Scientist: What surface does this antibody Fv cover on its target, the N-terminal MaoC-like dehydratase domain of an Azospirillum protein?

Colleague: A patch of helix, strands and loops that mixes charged side chains with small hydrophobic ones. All the structures and binding effects we discuss are computed predictions, not measurements.

Scientist: The target sequence is MHLFDTLREGAAFGAQELHLSDALMERWTSLYPDDPPDGRMPAGMIAVASMRAYSSLVVPRPPGNIHGSQRYEMLRRPVVGERLTTRIACAGKELKRDRRWVHFDTETVGEDGTPCFRGRMTILWAA

The starting design, numbered sequentially along each chain, is VH: EVQLVESGGGLVQPGGSLRLSCAASGYTFTSYAMNWVRQAPGKGLEWVGMIRPKYGLTRYNQKFKDRFTISVDKSKNTLYLQMNSLRAEDTAVYYCAREGDDDDANVLAYWGQGTLVTVSS VL: DIQMTQSPSSLSASVGDRVTITCRASKTIKNYVAWYQQKPGKAPKLLIYSASTLYSGVPSRFSGSGSGTDFTLTISSLQPEDFATYYCQQTYLTVSTFGQGTKVEIK

The predicted pose of the binder on its target:
């Protein structure tokens, strides 16, 4: 269980692959027709890829966590067909007004290992 | 049934140009990456490049990048390979191939029968 | 820039033999390997993808194994229709590469 007291700045939680397949692009377009791929990773999918890494790698988590914010730095927009790798690590934690805040950094790289985008997510940690 | 039929091969002099075609049927043409692979007589398979027809996105084996161009005509469900500045070592059977479904991307699940290009003076 | 080195270049075998073909990648490619069979005058035919997943319609005597850099195609009991050339392919990168091939001949 990743509790606030046991989380450590710099702790790494592994990596998750995401293939930007034509099938995935087709499914995304049917769900979100206003966010088409246009040959590149859809804008909304950037956030989803980062959230999927958090959800699958930072486990187990206490129930009742609340997502506070998310920010991204775009370096290179991934293209359809690429196989991406997202890594997530604890960037820090803070106790503010009796609320437990945990910060995670994500980095998503392309198949050639070059960075595509980086993210910072901030989560209100229940325990 | 997925079918791929290459055409346009033949005899060409060194320095010449040739455009190969691959007629595709039996599937939604714009939903899958298409590839060119060649095989010189008695030799192994060599990947030439690919295109994603929906977006026009191409990737090439660096060996061919300056001389070969991959394109599509979506209205005809046809893949093309434009070969320029041909050399004797470009003599080969040229196959078109379609990527597989789902998680077997970059895997070449469907192949045409090939078309022979002979570069000779 | 990932090279695939296939061995042996050729082998002779009898019907019923167990045949093993190996393929080595110059860098780790996890399980992203495909195997193809090609008979003279014909296009290649996909046998195995993701190192060990048998493609639809391929006989169960074909199997694949390996991860990282070392991969194996095995034919458990060679049949007359299996005399062909076999190729491995790395499918890890979009810029794909094939091994040089292994010719399986009748002894």
């Amino acid at each position: 269980m990743h509790l606030f007291d046991t989380l450590r700045e710099g702790a790494a939680f592994g990596a998750q692959e995401l293939h930007l397949s034509d099938a995935l692009m087709e499914r995304w377009t049917s769900l979100y027709p206003d966010d088409p791929p246009d040959g590149r990773m859809p804008a909304g999918m950037i956030a989803v890829a980062s959230m999927r890494a958090y959800s699958s790698l930072v486990v187990p988590r206490p129930p009742g966590n609340i997502h506070g914010s998310q920010r991204y730095e775009m370096l290179r927009r991934p293209v359809v067909g690429e196989r991406l790798t997202t890594r997530i690590a604890c960037a820090g934690k803070e106790l503010k007004r009796d609320r437990r805040w945990v910060h995670f950094d994500t980095e998503t790289v392309g198949e050639d290992g070059t960075p595509c985008f980086r993210g910072r997510m901030t989560i209100l940690w229940a325990a | 049934e997925v079918q791929l039929v290459e055409s346009g091969g033949g005899l060409v002099q060194p320095g010449g140009s040739l455009r190969l075609s691959c007629a595709a049927s039996g599937y939604t043409f714009t939903s899958y990456a298409m590839n060119w692979v060649r095989q010189a007589p008695g030799k192994g398979l060599e990947w030439v490049g690919m295109i994603r027809p929906k977006y026009g996105l191409t990737r090439y084996n660096q060996k061919f990048k300056d001389r070969f161009t991959i394109s599509v005509d979506k209205s005809k469900n046809t893949l093309y390979l434009q070969m320029n500045s041909l050399r004797a070592e470009d003599t080969a059977v040229y196959y078109c191939a379609r990527e597989g479904d789902d998680d077997d991307a970059n895997v070449l699940a469907y192949w045409g029968q090939g078309t022979l290009v002979t570069v000779s003076s | 820039d990932i090279q695939m080195t296939q061995s042996p270049s050729s082998l002779s075998a009898s019907v019923g033999d167990r045949v093993t073909i190996t393929c080595r990648a110059s860098k780790t490619i996890k399980n992203y390997v495909a195997w193809y069979q090609q008979k003279p005058g014909k296009a290649p035919k996909l046998l195995i993808y993701s190192a060990s997943t048998l493609y639809s319609g391929v006989p169960s005597r074909f199997s694949g194994s390996g991860s990282g850099t070392d991969f194996t195609l095995t034919i458990s009991s060679l049949q007359p229709e299996d005399f062909a050339t076999y190729y491995c392919q790395q499918t890890y990168l979009t810029v794909s590469t094939f091994g040089q091939g292994t010719k399986v001949e009748i002894k």

Each candidate is compared with the template, the best design so far. How would methionine in place of VH Tyr55, with serine in place of VH Asp102, change the interaction?

Colleague: Tyr55 rests against the target's Pro37, Asp38, Gly39 and Val80, while Asp102 only grazes its Ala23. The pair is predicted to weaken binding greatly, and no reliable pose emerges. Losing the ring may be responsible, but this candidate can't separate the two replacements.

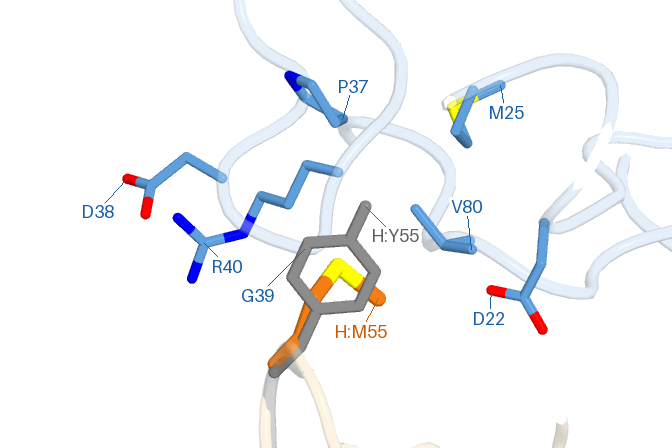
Methionine in place of VH Tyr55, overlaid on the earlier pose near Pro37, Asp38, Gly39 and Val80, with the old side chain gray, the new one orange and target residues blue. Each close-up shows one of several predicted models, with close polar atoms joined by dashes; the text counts only contacts that most of the models share.

Scientist: How does leucine in place of VH Tyr55, on its own, change affinity?

Colleague: The same loop contacts and Val80 are at stake. Predicted affinity falls sharply, again without a dependable pose. A branched hydrophobic side chain apparently can't stand in for tyrosine here.

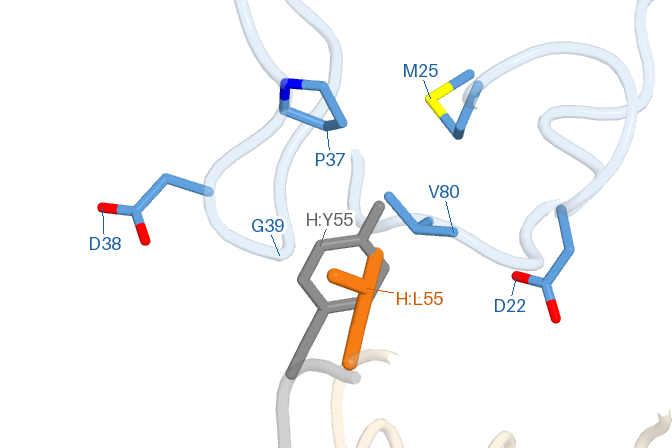
Leucine in place of VH Tyr55, near the target's Pro37, Asp38, Gly39 and Val80.

Scientist: Does phenylalanine in place of VH Tyr55 reduce affinity?

Colleague: It keeps the ring that lies on that loop and drops only the hydroxyl. Yes, predicted affinity decreases steeply, and the pose is uncertain. The polar tip seems to matter, although tyrosine's contacts show no hydrogen bond to explain why.

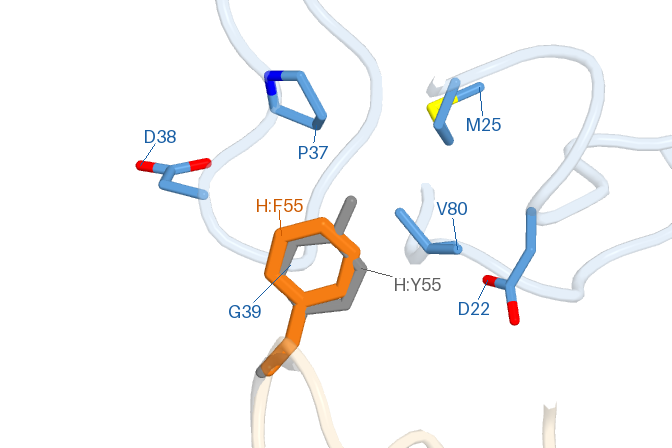
Phenylalanine in place of VH Tyr55, near the target's Pro37, Asp38, Gly39 and Val80.

Scientist: What would isoleucine in place of VL Leu93 do?

Colleague: Leu93 leans on the target's Glu111. The replacement is predicted to strengthen binding, and it enters the template. Isoleucine touches the same residue, so the contacts don't explain the gain. Branching nearer the backbone may steady CDR-L3.

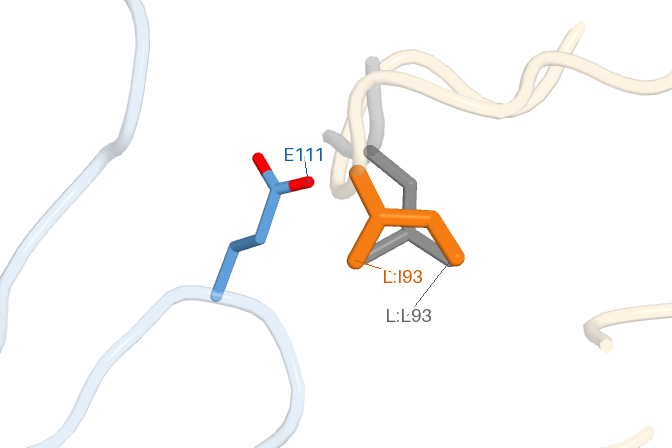
Isoleucine in place of VL Leu93, beside the target's Glu111.

Scientist: How does affinity change with isoleucine in place of VH Gly56 and aspartate in place of VH Glu99?

Colleague: Gly56 has no lasting target contact, and Glu99 sits near the target's Asp22, negative against negative. Predicted affinity rises, so both are carried forward. Neither new residue holds on to the target, but VH Asp102 now packs against Ala23. The shorter acid plausibly eases repulsion, though neither replacement can take the credit alone.

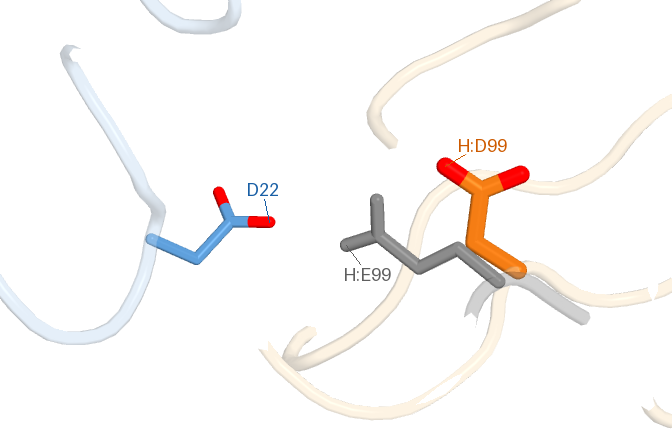
Aspartate in place of VH Glu99, with the target's Asp22.

Scientist: Does proline in place of VH Val107 reduce affinity?

Colleague: Val107 lies in CDR-H3, with no steady hold on the target. No, computed affinity increases, and proline joins the template. It makes no steady contact either, but VH Asp103 gains hydrogen bonds to the target's Ser21 and Asp22 backbone, and VH Leu57 reaches Val79. In exchange, VH Asp102 leaves Ala23, and hydrogen bonds from VH Arg52 to the Val80 backbone and from VL Tyr32 to Glu17 disappear. Proline may stiffen the loop in a shape that presents Asp103 well.

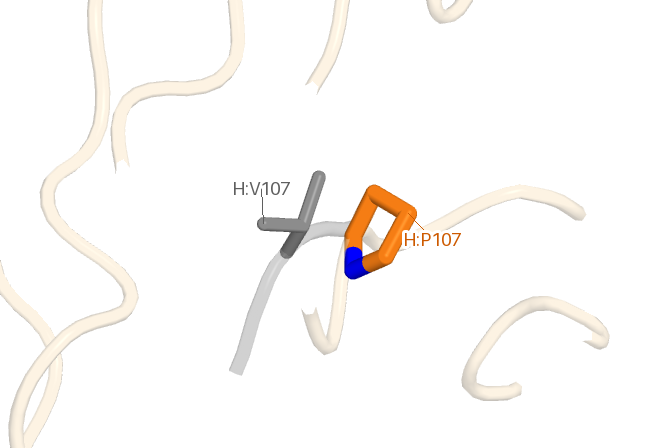
Proline in place of VH Val107, with no target residue close enough to draw.

Scientist: How would serine in place of VH Ala105, with leucine in place of VL Val95, change the interaction?

Colleague: Neither original residue touches the target consistently. Predicted binding is about the same, so the template stands. Serine just brushes the target's Arg83 and leucine makes no regular contact, which probably adds too little to matter.

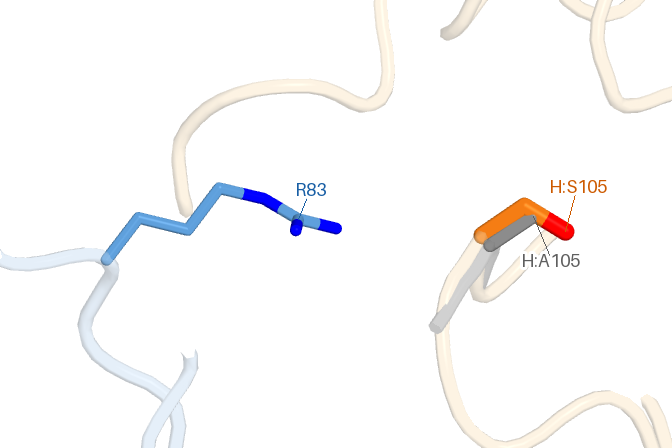
Serine in place of VH Ala105, near the target's Arg83.

Scientist: What does threonine in place of VH Asp103 do to affinity?

Colleague: Asp103 hydrogen-bonds to the target's Ser21 and the backbone of Asp22 and Ala23, and it packs against Ala23. Modelled affinity is essentially unchanged, and aspartate stays. Threonine simply rests on Asp22, so those bonds seem dispensable. Perhaps removing a negative charge beside Asp22 offsets their loss.

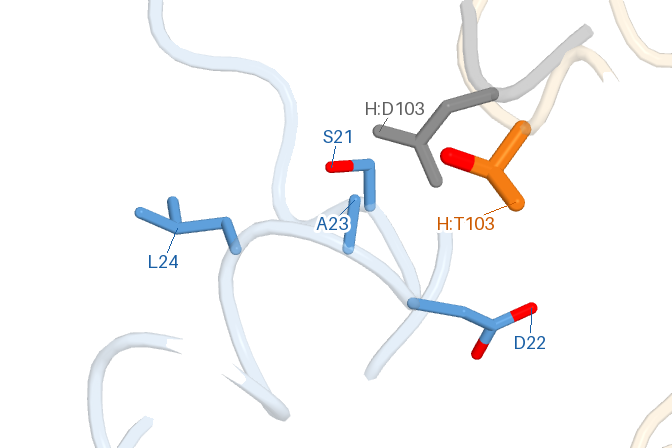
Threonine in place of VH Asp103, beside the target's Ser21, Asp22 and Ala23.

Scientist: Does isoleucine in place of VH Asp103 reduce affinity?

Colleague: It gives up the same bonds to the target's helix and Ser21. Yes, predicted affinity decreases. Isoleucine presses against Asp22 and Ala23. Since threonine is tolerated, the likely trouble is a larger, wholly nonpolar group covering backbone that prefers water or a polar partner.

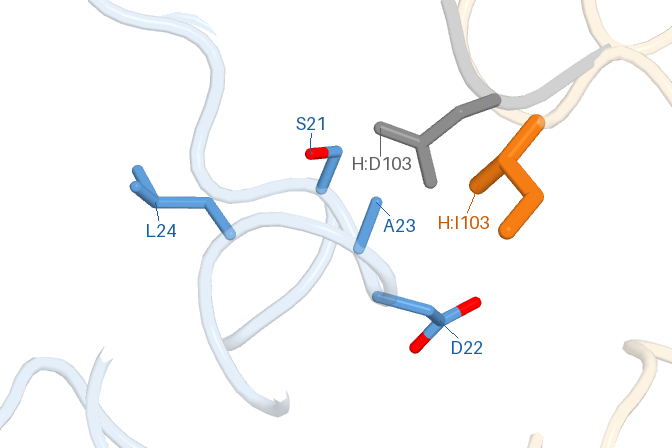
Isoleucine in place of VH Asp103, beside the target's Ser21, Asp22 and Ala23.

Scientist: How would histidine in place of VH Tyr55 change the interaction?

Colleague: Tyrosine still spans the target's Pro37, Asp38, Gly39 and Val80. Histidine is predicted to weaken binding, though it retains a pose. It touches Asp38 and Gly39 and hydrogen-bonds to the Gly39 backbone, but misses Pro37 and Val80. VH Leu57 also shifts from Val79 and Val80 to Gly39. A polar ring seems a partial substitute, but this one covers too little.

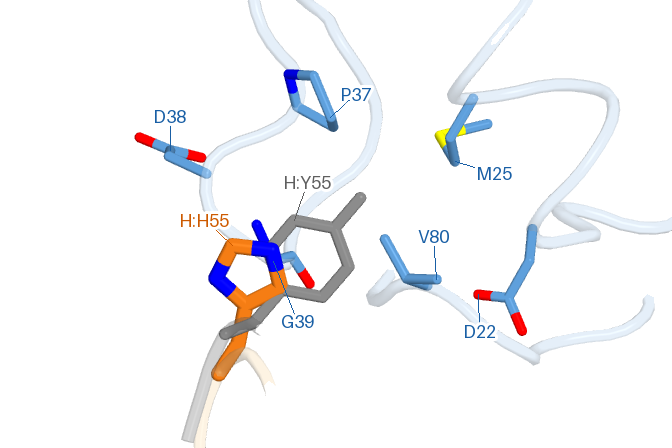
Histidine in place of VH Tyr55, near the target's Pro37, Asp38, Gly39 and Val80.

Scientist: How does leucine in place of VH Asp104 change affinity?

Colleague: Asp104 forms a hydrogen bond with the target's His19, plus a salt bridge and a backbone hydrogen bond with Arg83. The replacement lowers predicted affinity. Leucine finds no stable contact, and neighbouring VH Asp103 loses its Asp22 bond and its packing on Ala23. The acid probably both complements Arg83 and anchors the loop.

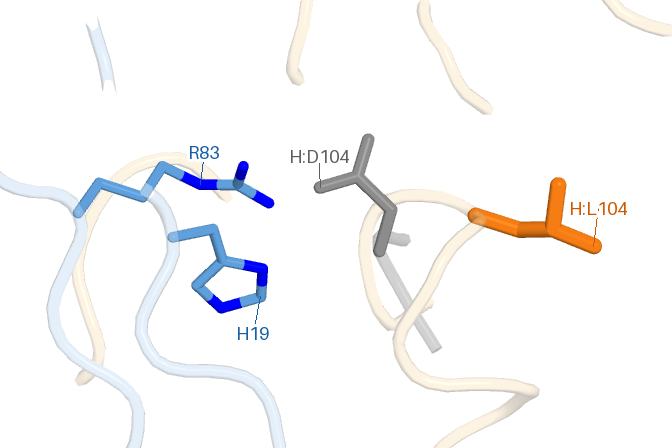
Leucine in place of VH Asp104, near the target's His19 and Arg83.

Scientist: Does proline in place of VL Ile93 reduce affinity?

Colleague: Ile93 sits against the target's Glu111. Yes, computed affinity decreases greatly. Proline hardly reaches Glu111, and two salt bridges vanish, VH Arg59 with Glu111 and VH Asp104 with Arg83, although VL Tyr32 regains its bond to Glu17. Proline may distort a stretch where both neighbours, VL Tyr92 and Thr94, bind through their backbones.

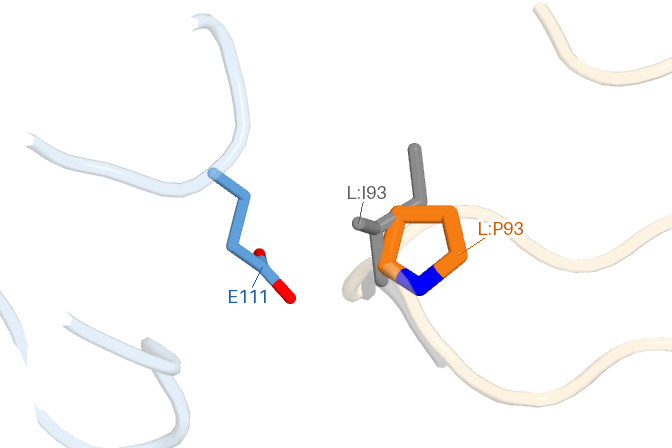
Proline in place of VL Ile93, beside the target's Glu111.

Scientist: What would histidine in place of VH Arg52 do to the interaction?

Colleague: Arg52 makes a salt bridge with the target's Asp22 and lies against Val80. Binding is expected to weaken. Histidine touches and hydrogen-bonds to Asp22, but the salt bridge and the Val80 contact are gone. VH Asp103 also loses Ser21, while VH Leu57 picks up Gly39. A shorter, mostly neutral side chain apparently can't do both of arginine's jobs.

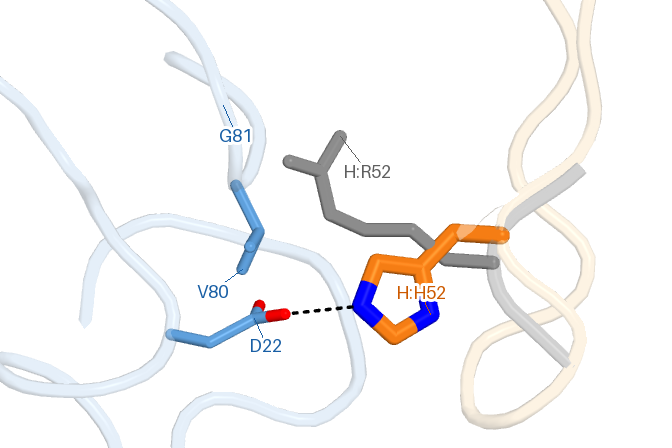
Histidine in place of VH Arg52, near the target's Asp22, Val80 and Gly81.

Scientist: How does affinity change with methionine in place of VH Leu57 and phenylalanine in place of VL Tyr92?

Colleague: Leu57 covers the target's Val79 and Val80. Tyr92 hydrogen-bonds to Glu17 and meets Arg83 through both packing and a backbone hydrogen bond. Predicted affinity stays about level, so neither is adopted. Methionine trades Val79 for Gly39, and phenylalanine keeps Arg83 but loses Glu17. VH Arg52 gains a bond to the Val80 backbone, and VL Thr94 settles against Gly81 and Glu111. The gains and losses may cancel.

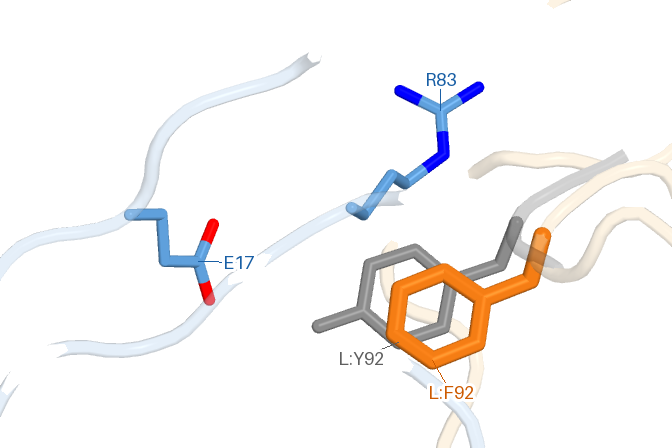
Phenylalanine in place of VL Tyr92, near the target's Glu17 and Arg83.

Scientist: Does aspartate in place of VH Tyr55 reduce affinity?

Colleague: It removes the ring from the target's Pro37 to Gly39 loop and Val80. Yes, predicted affinity drops heavily, with no trustworthy pose. Polarity alone seems insufficient, and the target's Asp38 may repel another acid.

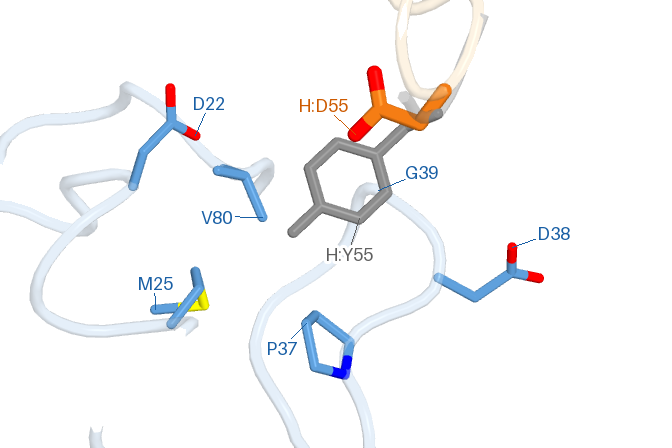
Aspartate in place of VH Tyr55, near the target's Pro37, Asp38, Gly39 and Val80.

Scientist: How would glycine in place of VH Tyr55 change the interaction?

Colleague: That takes away the whole side chain lying on the loop and Val80. Binding is predicted to be far weaker, and no convincing pose forms. Presumably nothing is left to cover that surface.

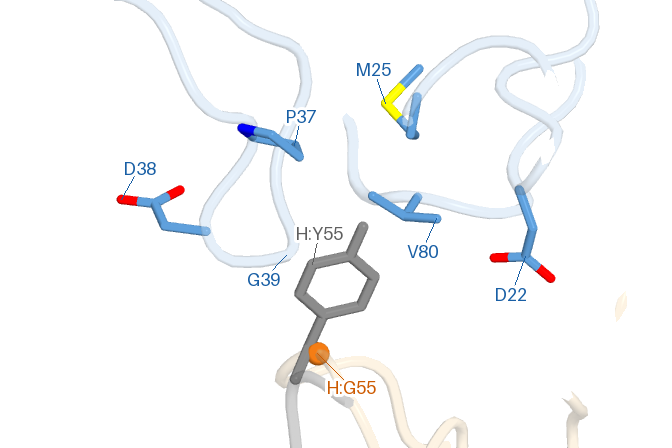
Glycine in place of VH Tyr55, overlaid on the earlier pose near Pro37, Asp38, Gly39 and Val80.

Scientist: Which design comes out best overall?

Colleague: The template carrying VL Ile93 with VH Ile56, Asp99 and Pro107. It is predicted to bind far better than the start, with moderate confidence in its interface.

Its sequence is VH: EVQLVESGGGLVQPGGSLRLSCAASGYTFTSYAMNWVRQAPGKGLEWVGMIRPKYILTRYNQKFKDRFTISVDKSKNTLYLQMNSLRAEDTAVYYCARDGDDDDANPLAYWGQGTLVTVSS VL: DIQMTQSPSSLSASVGDRVTITCRASKTIKNYVAWYQQKPGKAPKLLIYSASTLYSGVPSRFSGSGSGTDFTLTISSLQPEDFATYYCQQTYITVSTFGQGTKVEIK

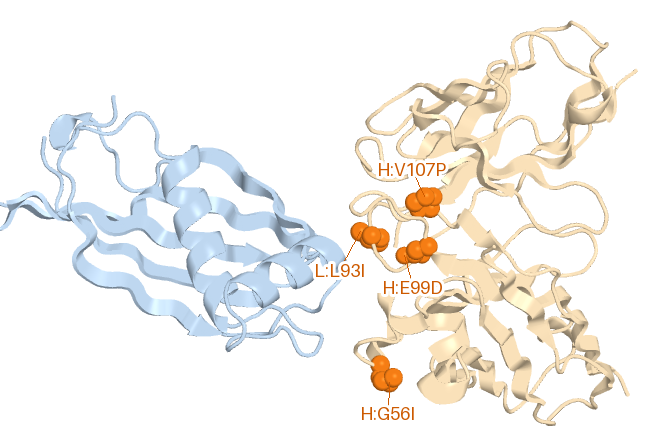
The whole final complex, with the target pale blue, the binder pale orange and side chains that differ from the start as orange spheres.

Scientist: So what does this target want from a binder?

Colleague: The predictions favor tyrosine at VH 55, covering the target's Pro37 to Gly39 loop and Val80. They also favor matched charges: VH Arg52 with Asp22 and VH Asp104 with Arg83. VH Arg59 with Glu111 and VL Lys30 with Glu17 fit that pattern, though neither is tested by replacement. VL Tyr32 and Tyr92 pack against Arg83, VL Ile93 and Thr94 hold Glu111, and VH 103 suits a small polar residue.

Away from direct contact, they favor proline at VH 107, and isoleucine at VH 56 together with the shorter acid at VH 99. They argue against replacing VH Tyr55, shortening VH Arg52 to histidine, putting bulky hydrophobic side chains at VH 103 or 104, and placing proline at VL 93.